# Editing a minibinder against a hydrogenase maturation protease

The target is the hydrogenase maturation protease from Rhodospirillales.

Target sequence: MVRRVSAILVIGIGHSFRTDDGIGPKLAELVAARHLADVTAITHHGEGTGLMELWSGADRVILIDATISGAAPGTIRQWDANNPLPAGLFPTGSHLFGVAEGIELARRLGRLPPSLTIIGIEAADLARGEALSPAVEAALPQALQTVLDLISG

Starting binder: MSEEELKELGAEFGAKVYFDPANKKYVVSYGGEVFSISPEPEEDSEEQKEAFRRLVRLIGELANLEKRESQ

Predicted starting complex, target first:
């Protein structure tokens, strides 16, 4: 069966009203504004069972989310989801089943996309409202370049 | 979700599904694995119920898949 979805799906995870939890949606917006061929950029609130339905049929998925690990805010990290993700790094917020849990369940079920890359940006604050913190906002240019490099590579 | 809805969902997939009021969590147990999920009361309770049903279904699919592999 031939699938007819974009070759590359960029998913920005988070909520724009929760300060640094808005980094994923912001980056997805910036990628979408580039109008790149064969790239779809969308946002998602991070409920893990719905993510499996969302990425079904995509060849390459780039997922962008905030992390909470004790690293300096604005730190950018990257994981290949063919390997297990570190526990506890990705905030679940109010969701029953979060991003990390959804990825692990998909792995055990054989439902991961052929390529799934996770980009994490370390958050300073998740409770401050609408604007990104200064440290996370300063990381935006490098985070965007990281995503664009993955798309072109 | 009501206690009867949880029991019916669990019976459909051969799982133990219940709400733990002391810890305010839904619990799903199958094949020795236990998942606990902290629901929040919100105006979007139907979406949360649907997500939870989806989760229990997927856990049941996983358990069936792993049972076949252990044969």
């Amino acid at each position: 069966m031939v699938r007819r979805v974009s070759a590359i799906l960029v998913i920005g995870i988070g909520h724009s009203f929760r300060t640094d939890d808005g980094i994923g949606p912001k980056l997805a917006e910036l990628v979408a504004a580039r109008h790149l061929a064969d790239v779809t950029a969308i946002t998602h609130h991070g409920e893990g069972t719905g993510l499996m339905e969302l990425w079904s049929g995509a060849d390459r998925v780039i997922l962008i989310d905030a992390t909470i690990s004790g690293a300096a805010p604005g730190t950018i990290r990257q994981w290949d989801a063919n390997n297990p993700l570190p526990a506890g790094l990705f905030p679940t917020g109010s969701h029953l089943f979060g991003v990390a849990e959804g990825i692990e369940l998909a792995r055990r079920l054989g439902r991961l996309p052929p390529s799934l890359t996770i980009i994490g940006i370390e958050a300073a604050d998740l409770a401050r409202g609408e604007a990104l913190s200064p440290a996370v906002e300063a990381a935006l240019p490098q985070a965007l370049q990281t995503v664009l490099d993955l798309i072109s590579g | 979700m009501s206690e009867e809805e949880l029991k019916e969902l669990g019976a459909e997939f051969g799982a133990k599904v219940y709400f733990d009021p002391a810890n305010k969590k839904y619990v799903v147990s199958y094949g020795g694995e236990v998942f606990s999920i902290s629901p929040e009361p919100e105006e979007d309770s139907e979406e949360q119920k649907e997500a939870f049903r989806r989760l229990v279904r997927l856990i049941g699919e996983l358990a069936n898949l792993e049972k076949r592999e252990s044969q």

All structures, and all calls on whether binding rises, falls or holds, are computed rather than measured.

## The binder's second helix and neighbouring loop

Q: In the starting binder, E33 forms a salt bridge with target R108, S38 grazes target L96, L55 rests on target T49 and F97, and L65 on target L109. Is E33S+S38E+L55I+L65D worth synthesizing for tighter binding?

A: No, it is predicted to bind far worse, and no reliable complex emerges. Placing a charge against target L109 may contribute. The start remains the working design.

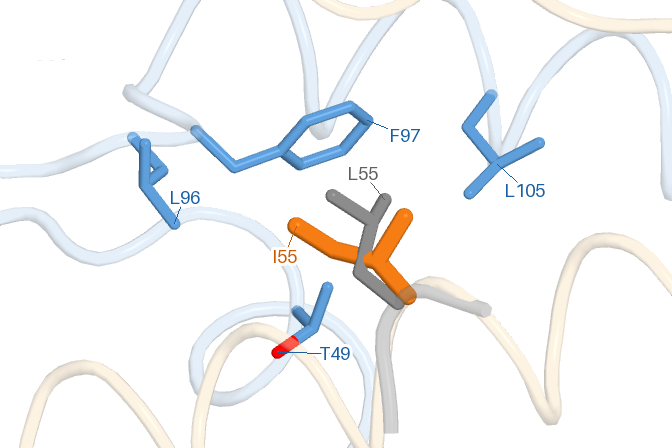
L55I near target T49, L96, F97 and L105, with the old side chain gray, the new one orange and target residues blue. Each close-up shows one of several predicted models, with close polar atoms joined by dashes; the text follows the consensus of the predictions, so the two can differ.

Q: Binder E42 has no stable contact, R54 pairs with target E47 and hydrogen-bonds to T49, and L58 nestles among target T49, M52, L105 and L109. What happens to binding in E42N+R54H+L58M?

A: It is predicted to fall sharply, leaving the binder's placement uncertain. Histidine, shorter and mostly neutral, probably cannot replace arginine's salt bridge.

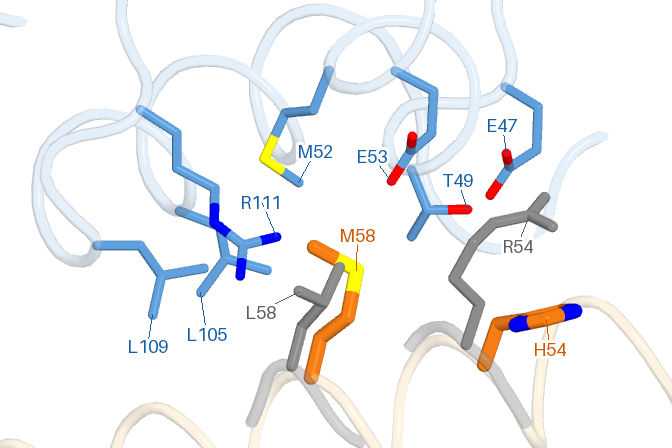
L58M and R54H near target E47, T49, M52, L105 and L109.

Q: Binder L55 lies against target T49 and F97, and E66 pairs with target R108. What if we go with L55M+E66N?

A: Predicted binding weakens, with no dependable docking. Losing the charge pair or reshaping the nonpolar contact could be responsible.

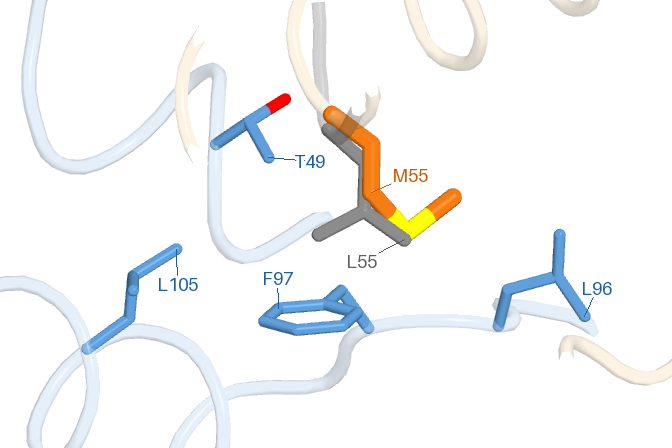
L55M beside target T49, L96, F97 and L105.

Q: Binder Y30, in the second strand, has no lasting contact, while loop residue I37 touches target L96. Is Y30K+I37V tighter, looser or the same?

A: Tighter, by prediction, and it becomes the working design. V37 still touches target L96 and K30 finds no partner, so the contacts leave the gain unexplained.

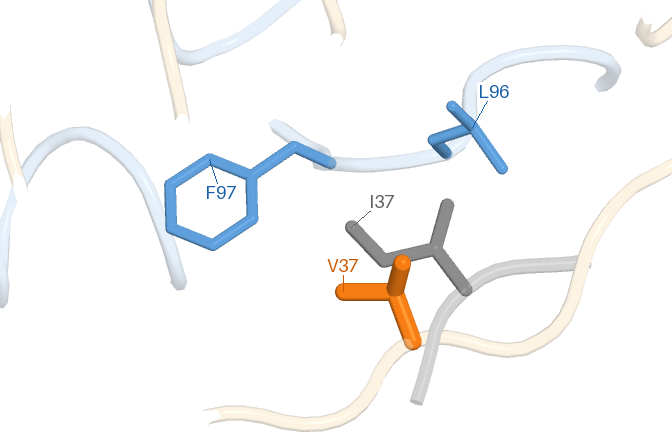
I37V beside target L96 and F97.

Q: Binder V37 touches target L96 and P39 brushes it, A51 meets target E47, and R54 holds target E47 and T49. Is V37R+P39A+A51L+R54G worth making?

A: No, expected binding is much weaker, and the complex cannot be placed reliably. Glycine removes arginine's bonds and may also loosen the helix.

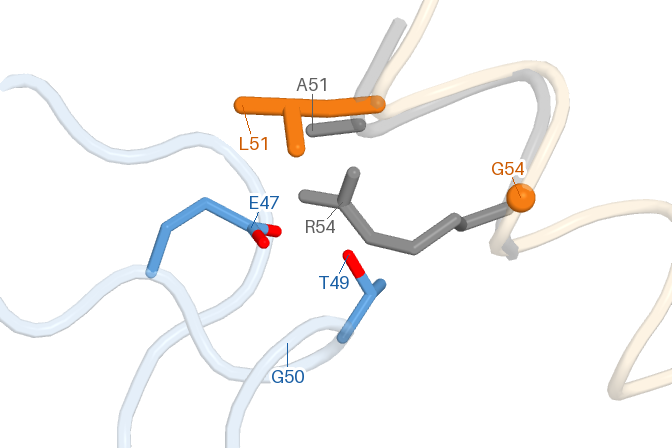
A51L and R54G near target E47, T49 and G50.

Q: Binder P39 skims target L96, E61 pairs with target R111, and L65 rests on target L109. What happens to binding in P39K+E61W+L65R?

A: It is predicted to drop steeply, with no settled arrangement. Removing an acid and adding positive charge probably suits the area around target R108 and R111 poorly.

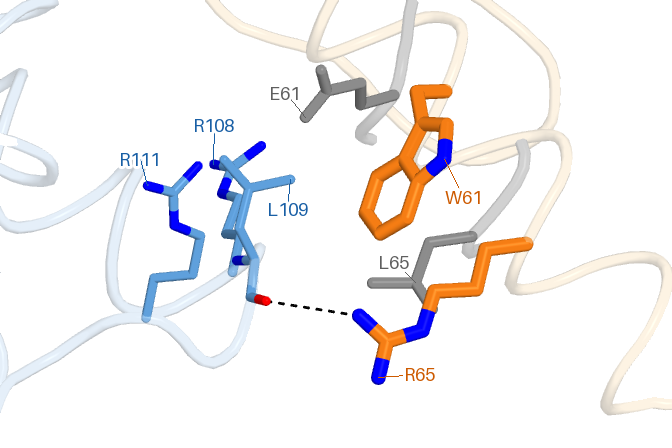
L65R and E61W near target R108, L109 and R111.

Q: Binder Q48 lightly touches target L96, and R54 bonds to target E47 and T49. What if we choose Q48V+R54K?

A: Modelled binding gets weaker. V48 loses contact, binder Y26 reaches target L96, and K54 lies on target T49 but pairs with target E53 instead of E47. Positive charge alone seems insufficient, perhaps because arginine's forked tip can bond to two partners at once.

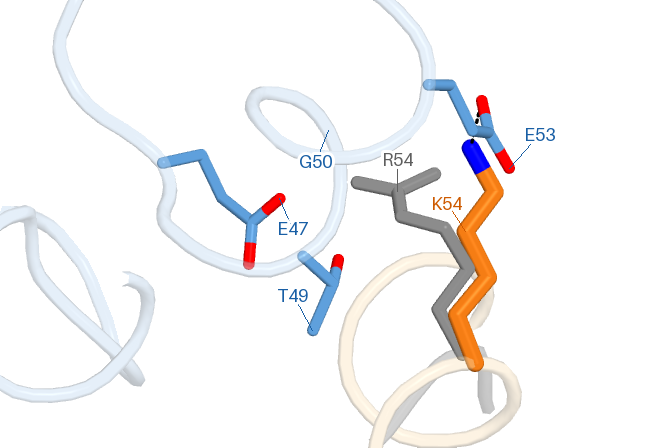
R54K among target E47, T49, G50 and E53.

Q: The binder's own E47 hydrogen-bonds to target H45, Q48 grazes target L96, L55 covers target T49 and F97, and E61 pairs with target R111. What is the verdict on E47R+Q48M+L55R+E61P?

A: Far looser, by prediction, without a trustworthy complex. Proline may break the helix, and R55 would bring charge into a largely nonpolar contact.

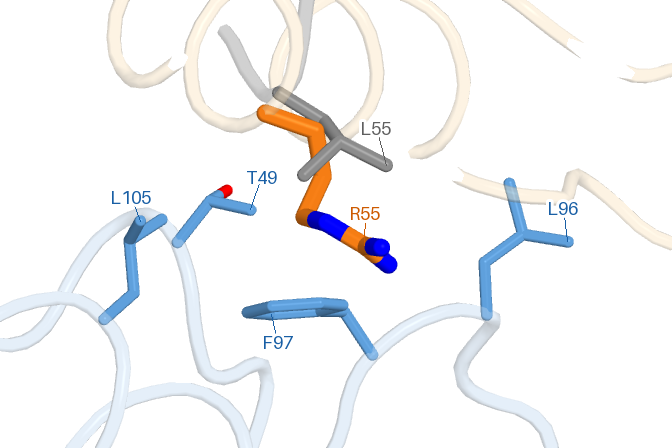
L55R laid onto the earlier design's pose, near target T49, L96, F97 and L105.

## The binder's third strand and the target loop around L96

Q: Binder E33 pairs with target R108, S38 brushes target L96, and A51 meets target E47. Is E33V+S38N+A51I worth synthesizing?

A: Yes, it is predicted to bind far better and becomes the working design, keeping Y30K+I37V. V33 only grazes target R108, but binder F35 now lies against target E104, L105 and R108. N38 touches target G93 and L96, hydrogen-bonds to the H95 backbone, and joins L96 backbone to backbone. I51 spans target E47 and L96. Broader packing and the new bonds plausibly outweigh the lost salt bridge, though no edit earns sole credit.

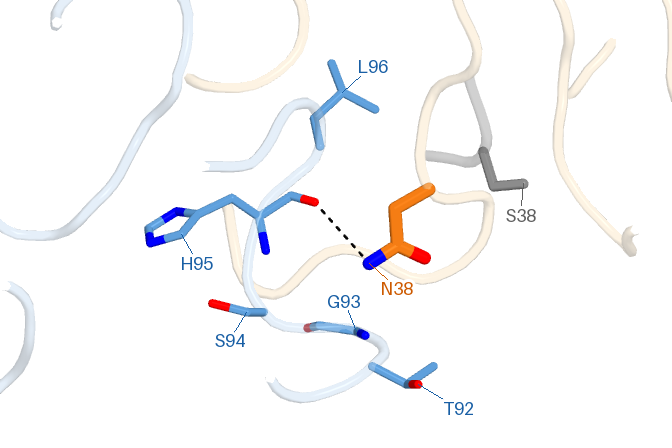
S38N beside the target loop from T92 to L96.

Q: Binder V34 skims target R108, P41 rests on target H95 and L96, E43 hydrogen-bonds to both, and R54 holds target E47 and T49. What happens to binding in V34Q+P41M+E43L+R54L?

A: It is expected to go down. Q34 and L43 lose contact, M41 keeps only target L96, and L54 only target T49. Leucine cannot replace the polar bonds, which likely matters.

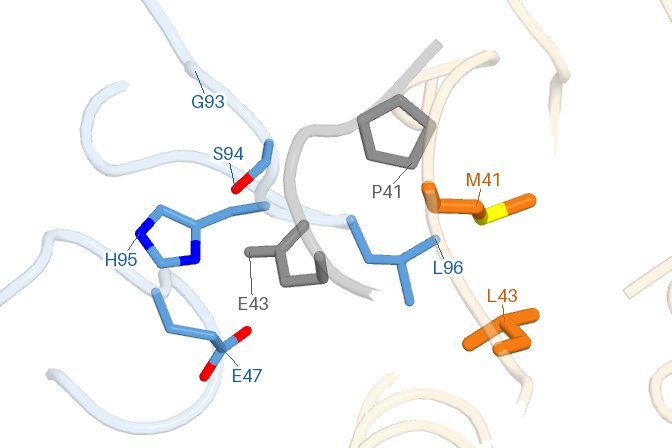
P41M and E43L near target G93, S94, H95 and L96.

Q: Binder F35 lies across target F97, E104, L105 and R108, and L58 against target M52, L105 and L109. What if we go with F35Y+L58F?

A: Predicted binding weakens. Y35 hydrogen-bonds to target R108 but leaves E104, while F58 additionally reaches target T49 and R111. The extra reach does not pay off, perhaps because larger side chains fit this patch less comfortably.

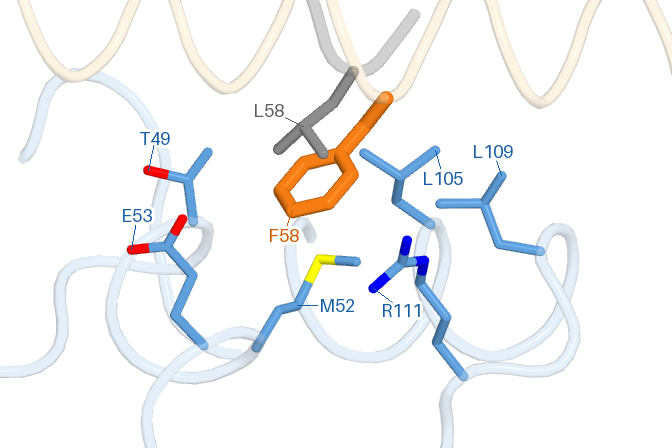
L58F among target T49, M52, L105, L109 and R111.

Q: Binder E40 grazes target G93, I59 has no stable contact, and L65 touches target L109. Is E40N+I59V+L65K tighter, looser or the same?

A: Much looser, as computed. N40 bonds to the target S94 backbone and K65 to that of target R108. However, binder N38 loses its bond to target H95 and its packing with L96, and binder F35 leaves target E104. The new contacts may come at the expense of better ones.

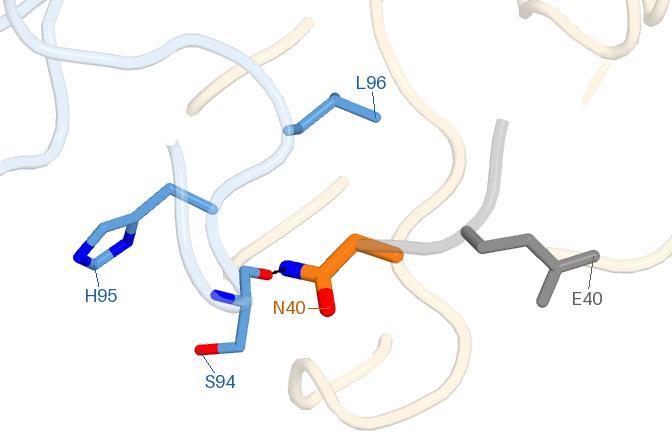
E40N beside target S94, H95 and L96.

Q: Binder V27 and D44 lack stable contacts, N38 grips target G93, H95 and L96, and I51 spans target E47 and L96. Is V27I+N38S+D44P+I51S worth making?

A: No, predicted binding is far worse. S38 merely brushes target L96, S51 hydrogen-bonds to target E47 but leaves L96, and binder P41 releases target H95 and L96. Poorer coverage of that leucine is a plausible cause.

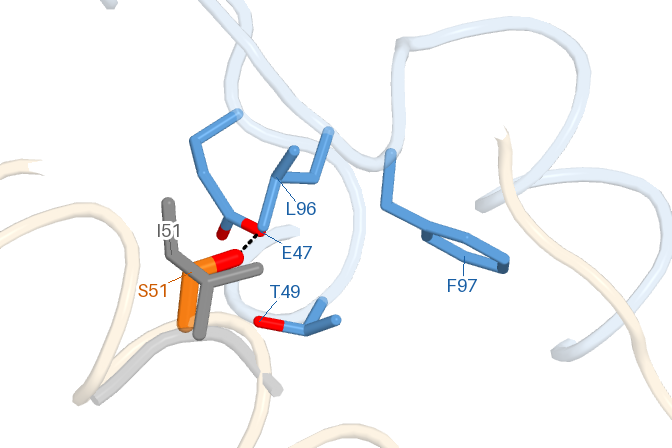
I51S near target E47, T49, L96 and F97.

## The target helix around R108 and the loop around S94

Q: Binder F35 covers target F97, E104, L105 and R108, and P41 meets target H95 and L96. Binder L62 lies on target R108 and L109, and E66 pairs with that arginine. What happens to binding in F35Y+P41A+L62Q+E66K?

A: It is predicted to fall a long way. A41 keeps both partners, but Y35 retains only target F97 and L105, and Q62 only target R108. K66 loses contact, and binder E61 parts from target R111. Losing both salt bridges along with nonpolar packing probably unseats this end.

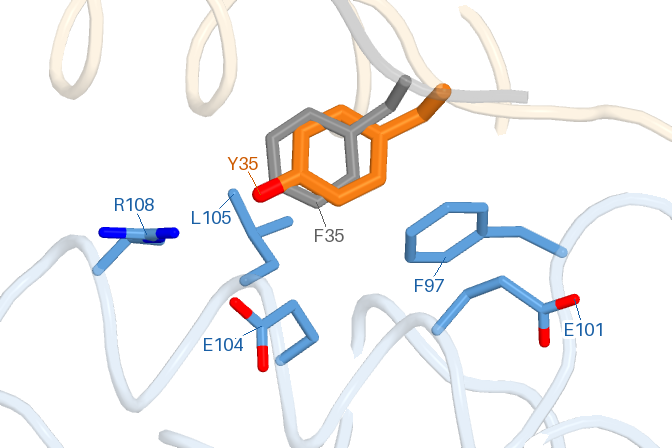
F35Y among target F97, E101, E104, L105 and R108.

Q: Binder S2 and A15 have no lasting contacts, and L65 rests on target L109. What if we choose S2T+A15L+L65K?

A: Predicted binding is roughly unchanged, so the working design stays. K65 still touches target L109 and bonds to the R108 backbone. Lysine's long hydrocarbon stem may stand in for leucine.

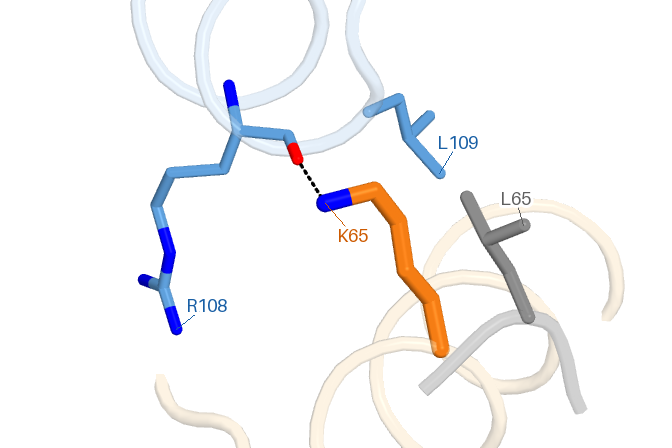
L65K beside target R108 and L109.

Q: Binder S36 skims target F97 and E101, and E40 brushes target G93. What is the verdict on S36A+E40N?

A: Far looser, by prediction. A36 loses contact, and N40 again bonds to the target S94 backbone. Binder N38 loses its bond to target H95, and binder F35 leaves target E104 and R108. The echo of E40N+I59V+L65K suggests that this loop arrangement is costly, although S36A may contribute.

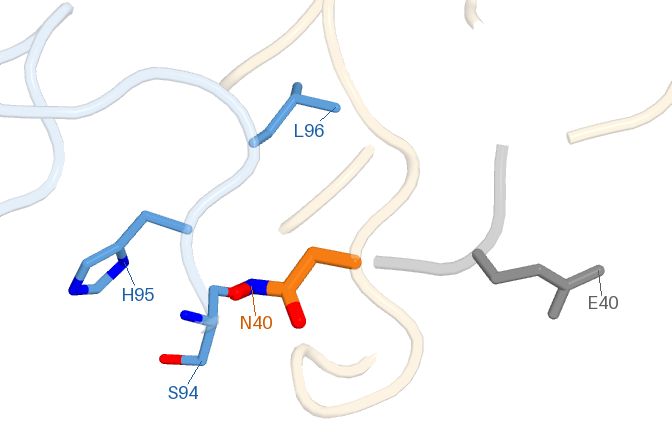
E40N near target S94, H95 and L96, with the old binder laid onto the new pose.

Q: Binder I51 spans target E47 and L96, R54 holds target E47 and T49, L62 touches target R108 and L109, and L65 shares that leucine. Is I51V+R54N+L62D+L65V worth synthesizing?

A: No, it is expected to bind far worse, and the binder shifts position. V51 keeps only target E47, N54 only rests on target T49, and V65 scarcely reaches target L109. D62 pairs with target R111, apparently too little to offset the losses.

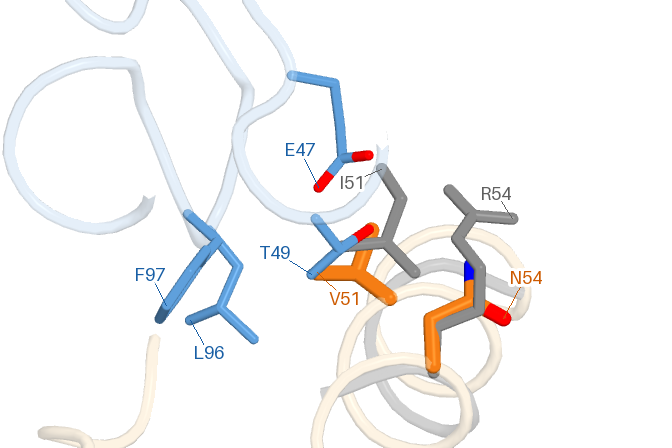
I51V and R54N near target E47, T49, L96 and F97.

Q: Binder Y18 and E50 lack stable contacts, V34 grazes target R108, and N38 grips target G93, H95 and L96. What happens to binding in Y18R+V34A+N38S+E50K?

A: It is predicted to stay about level, and the edits are not kept. S38 preserves the backbone-to-backbone bond with target L96, which the earlier N38S design lacks. That bond may matter more than asparagine's side chain.

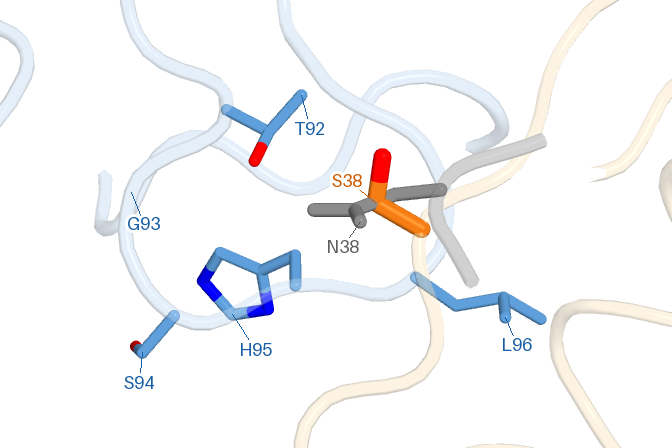
N38S beside the target loop from T92 to L96.

Q: Binder E3 and N64 have no lasting contacts, E40 brushes target G93, and L65 rests on target L109. What if we go with E3L+E40N+N64E+L65K?

A: Predicted binding improves, and this becomes the working design. L3 and E64 find no partners, while K65 keeps target L109 and bonds to the R108 backbone. Target L96 trades binder V37 and P41 for binder L6 and gains another hydrogen bond from binder N38. Here N40 only grazes target S94, so its effect seems to depend on the accompanying edits. The gain cannot be traced to any one of them.

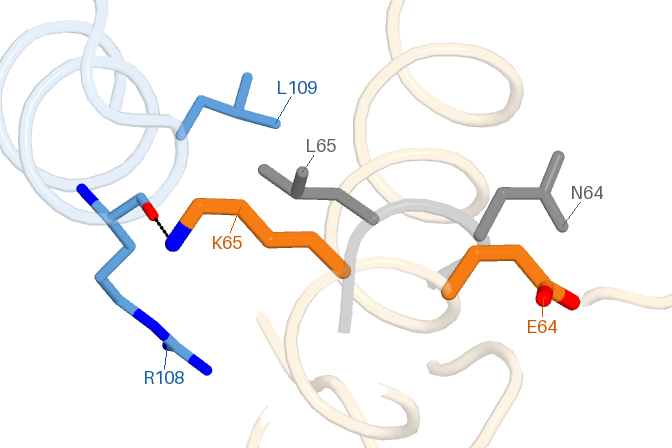
L65K and N64E near target R108 and L109.

## The whole interface

The best design carries E3L+Y30K+E33V+I37V+S38N+E40N+A51I+N64E+L65K. Its interface is confidently modelled, and it is predicted to bind far better than the start.

Final binder: MSLEELKELGAEFGAKVYFDPANKKYVVSKGGVVFSVNPNPEEDSEEQKEIFRRLVRLIGELAEKEKRESQ

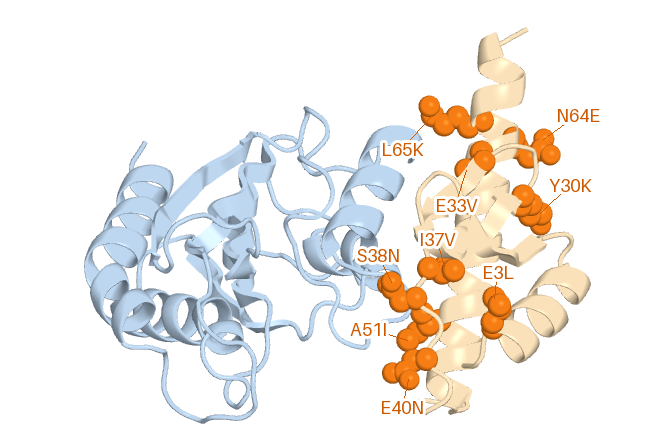
The final complex, with the target pale blue, the binder pale orange and side chains that differ from the start as orange spheres.

The predictions favor a nonpolar centre, with binder F35, L55, L58 and L62 covering target M52, F97, L105 and L109. Matching charges border it: arginine at binder position 54 for target E47 and T49, and glutamates at 61 and 66 for target R111 and R108.

They also favor hydrophobic cover for target L96, supplied in the final binder by L6 and F52, and a backbone bond to it from position 38, which asparagine or serine can provide. Isoleucine at binder position 51 and valine at 33 accompany the largest predicted gain, and position 65 accepts leucine or lysine.

The predictions argue against replacing binder R54, even with lysine, removing the acids at 61 and 66, or making the centre bulkier or more polar. Because edits always come in groups, these preferences for single positions remain inferences.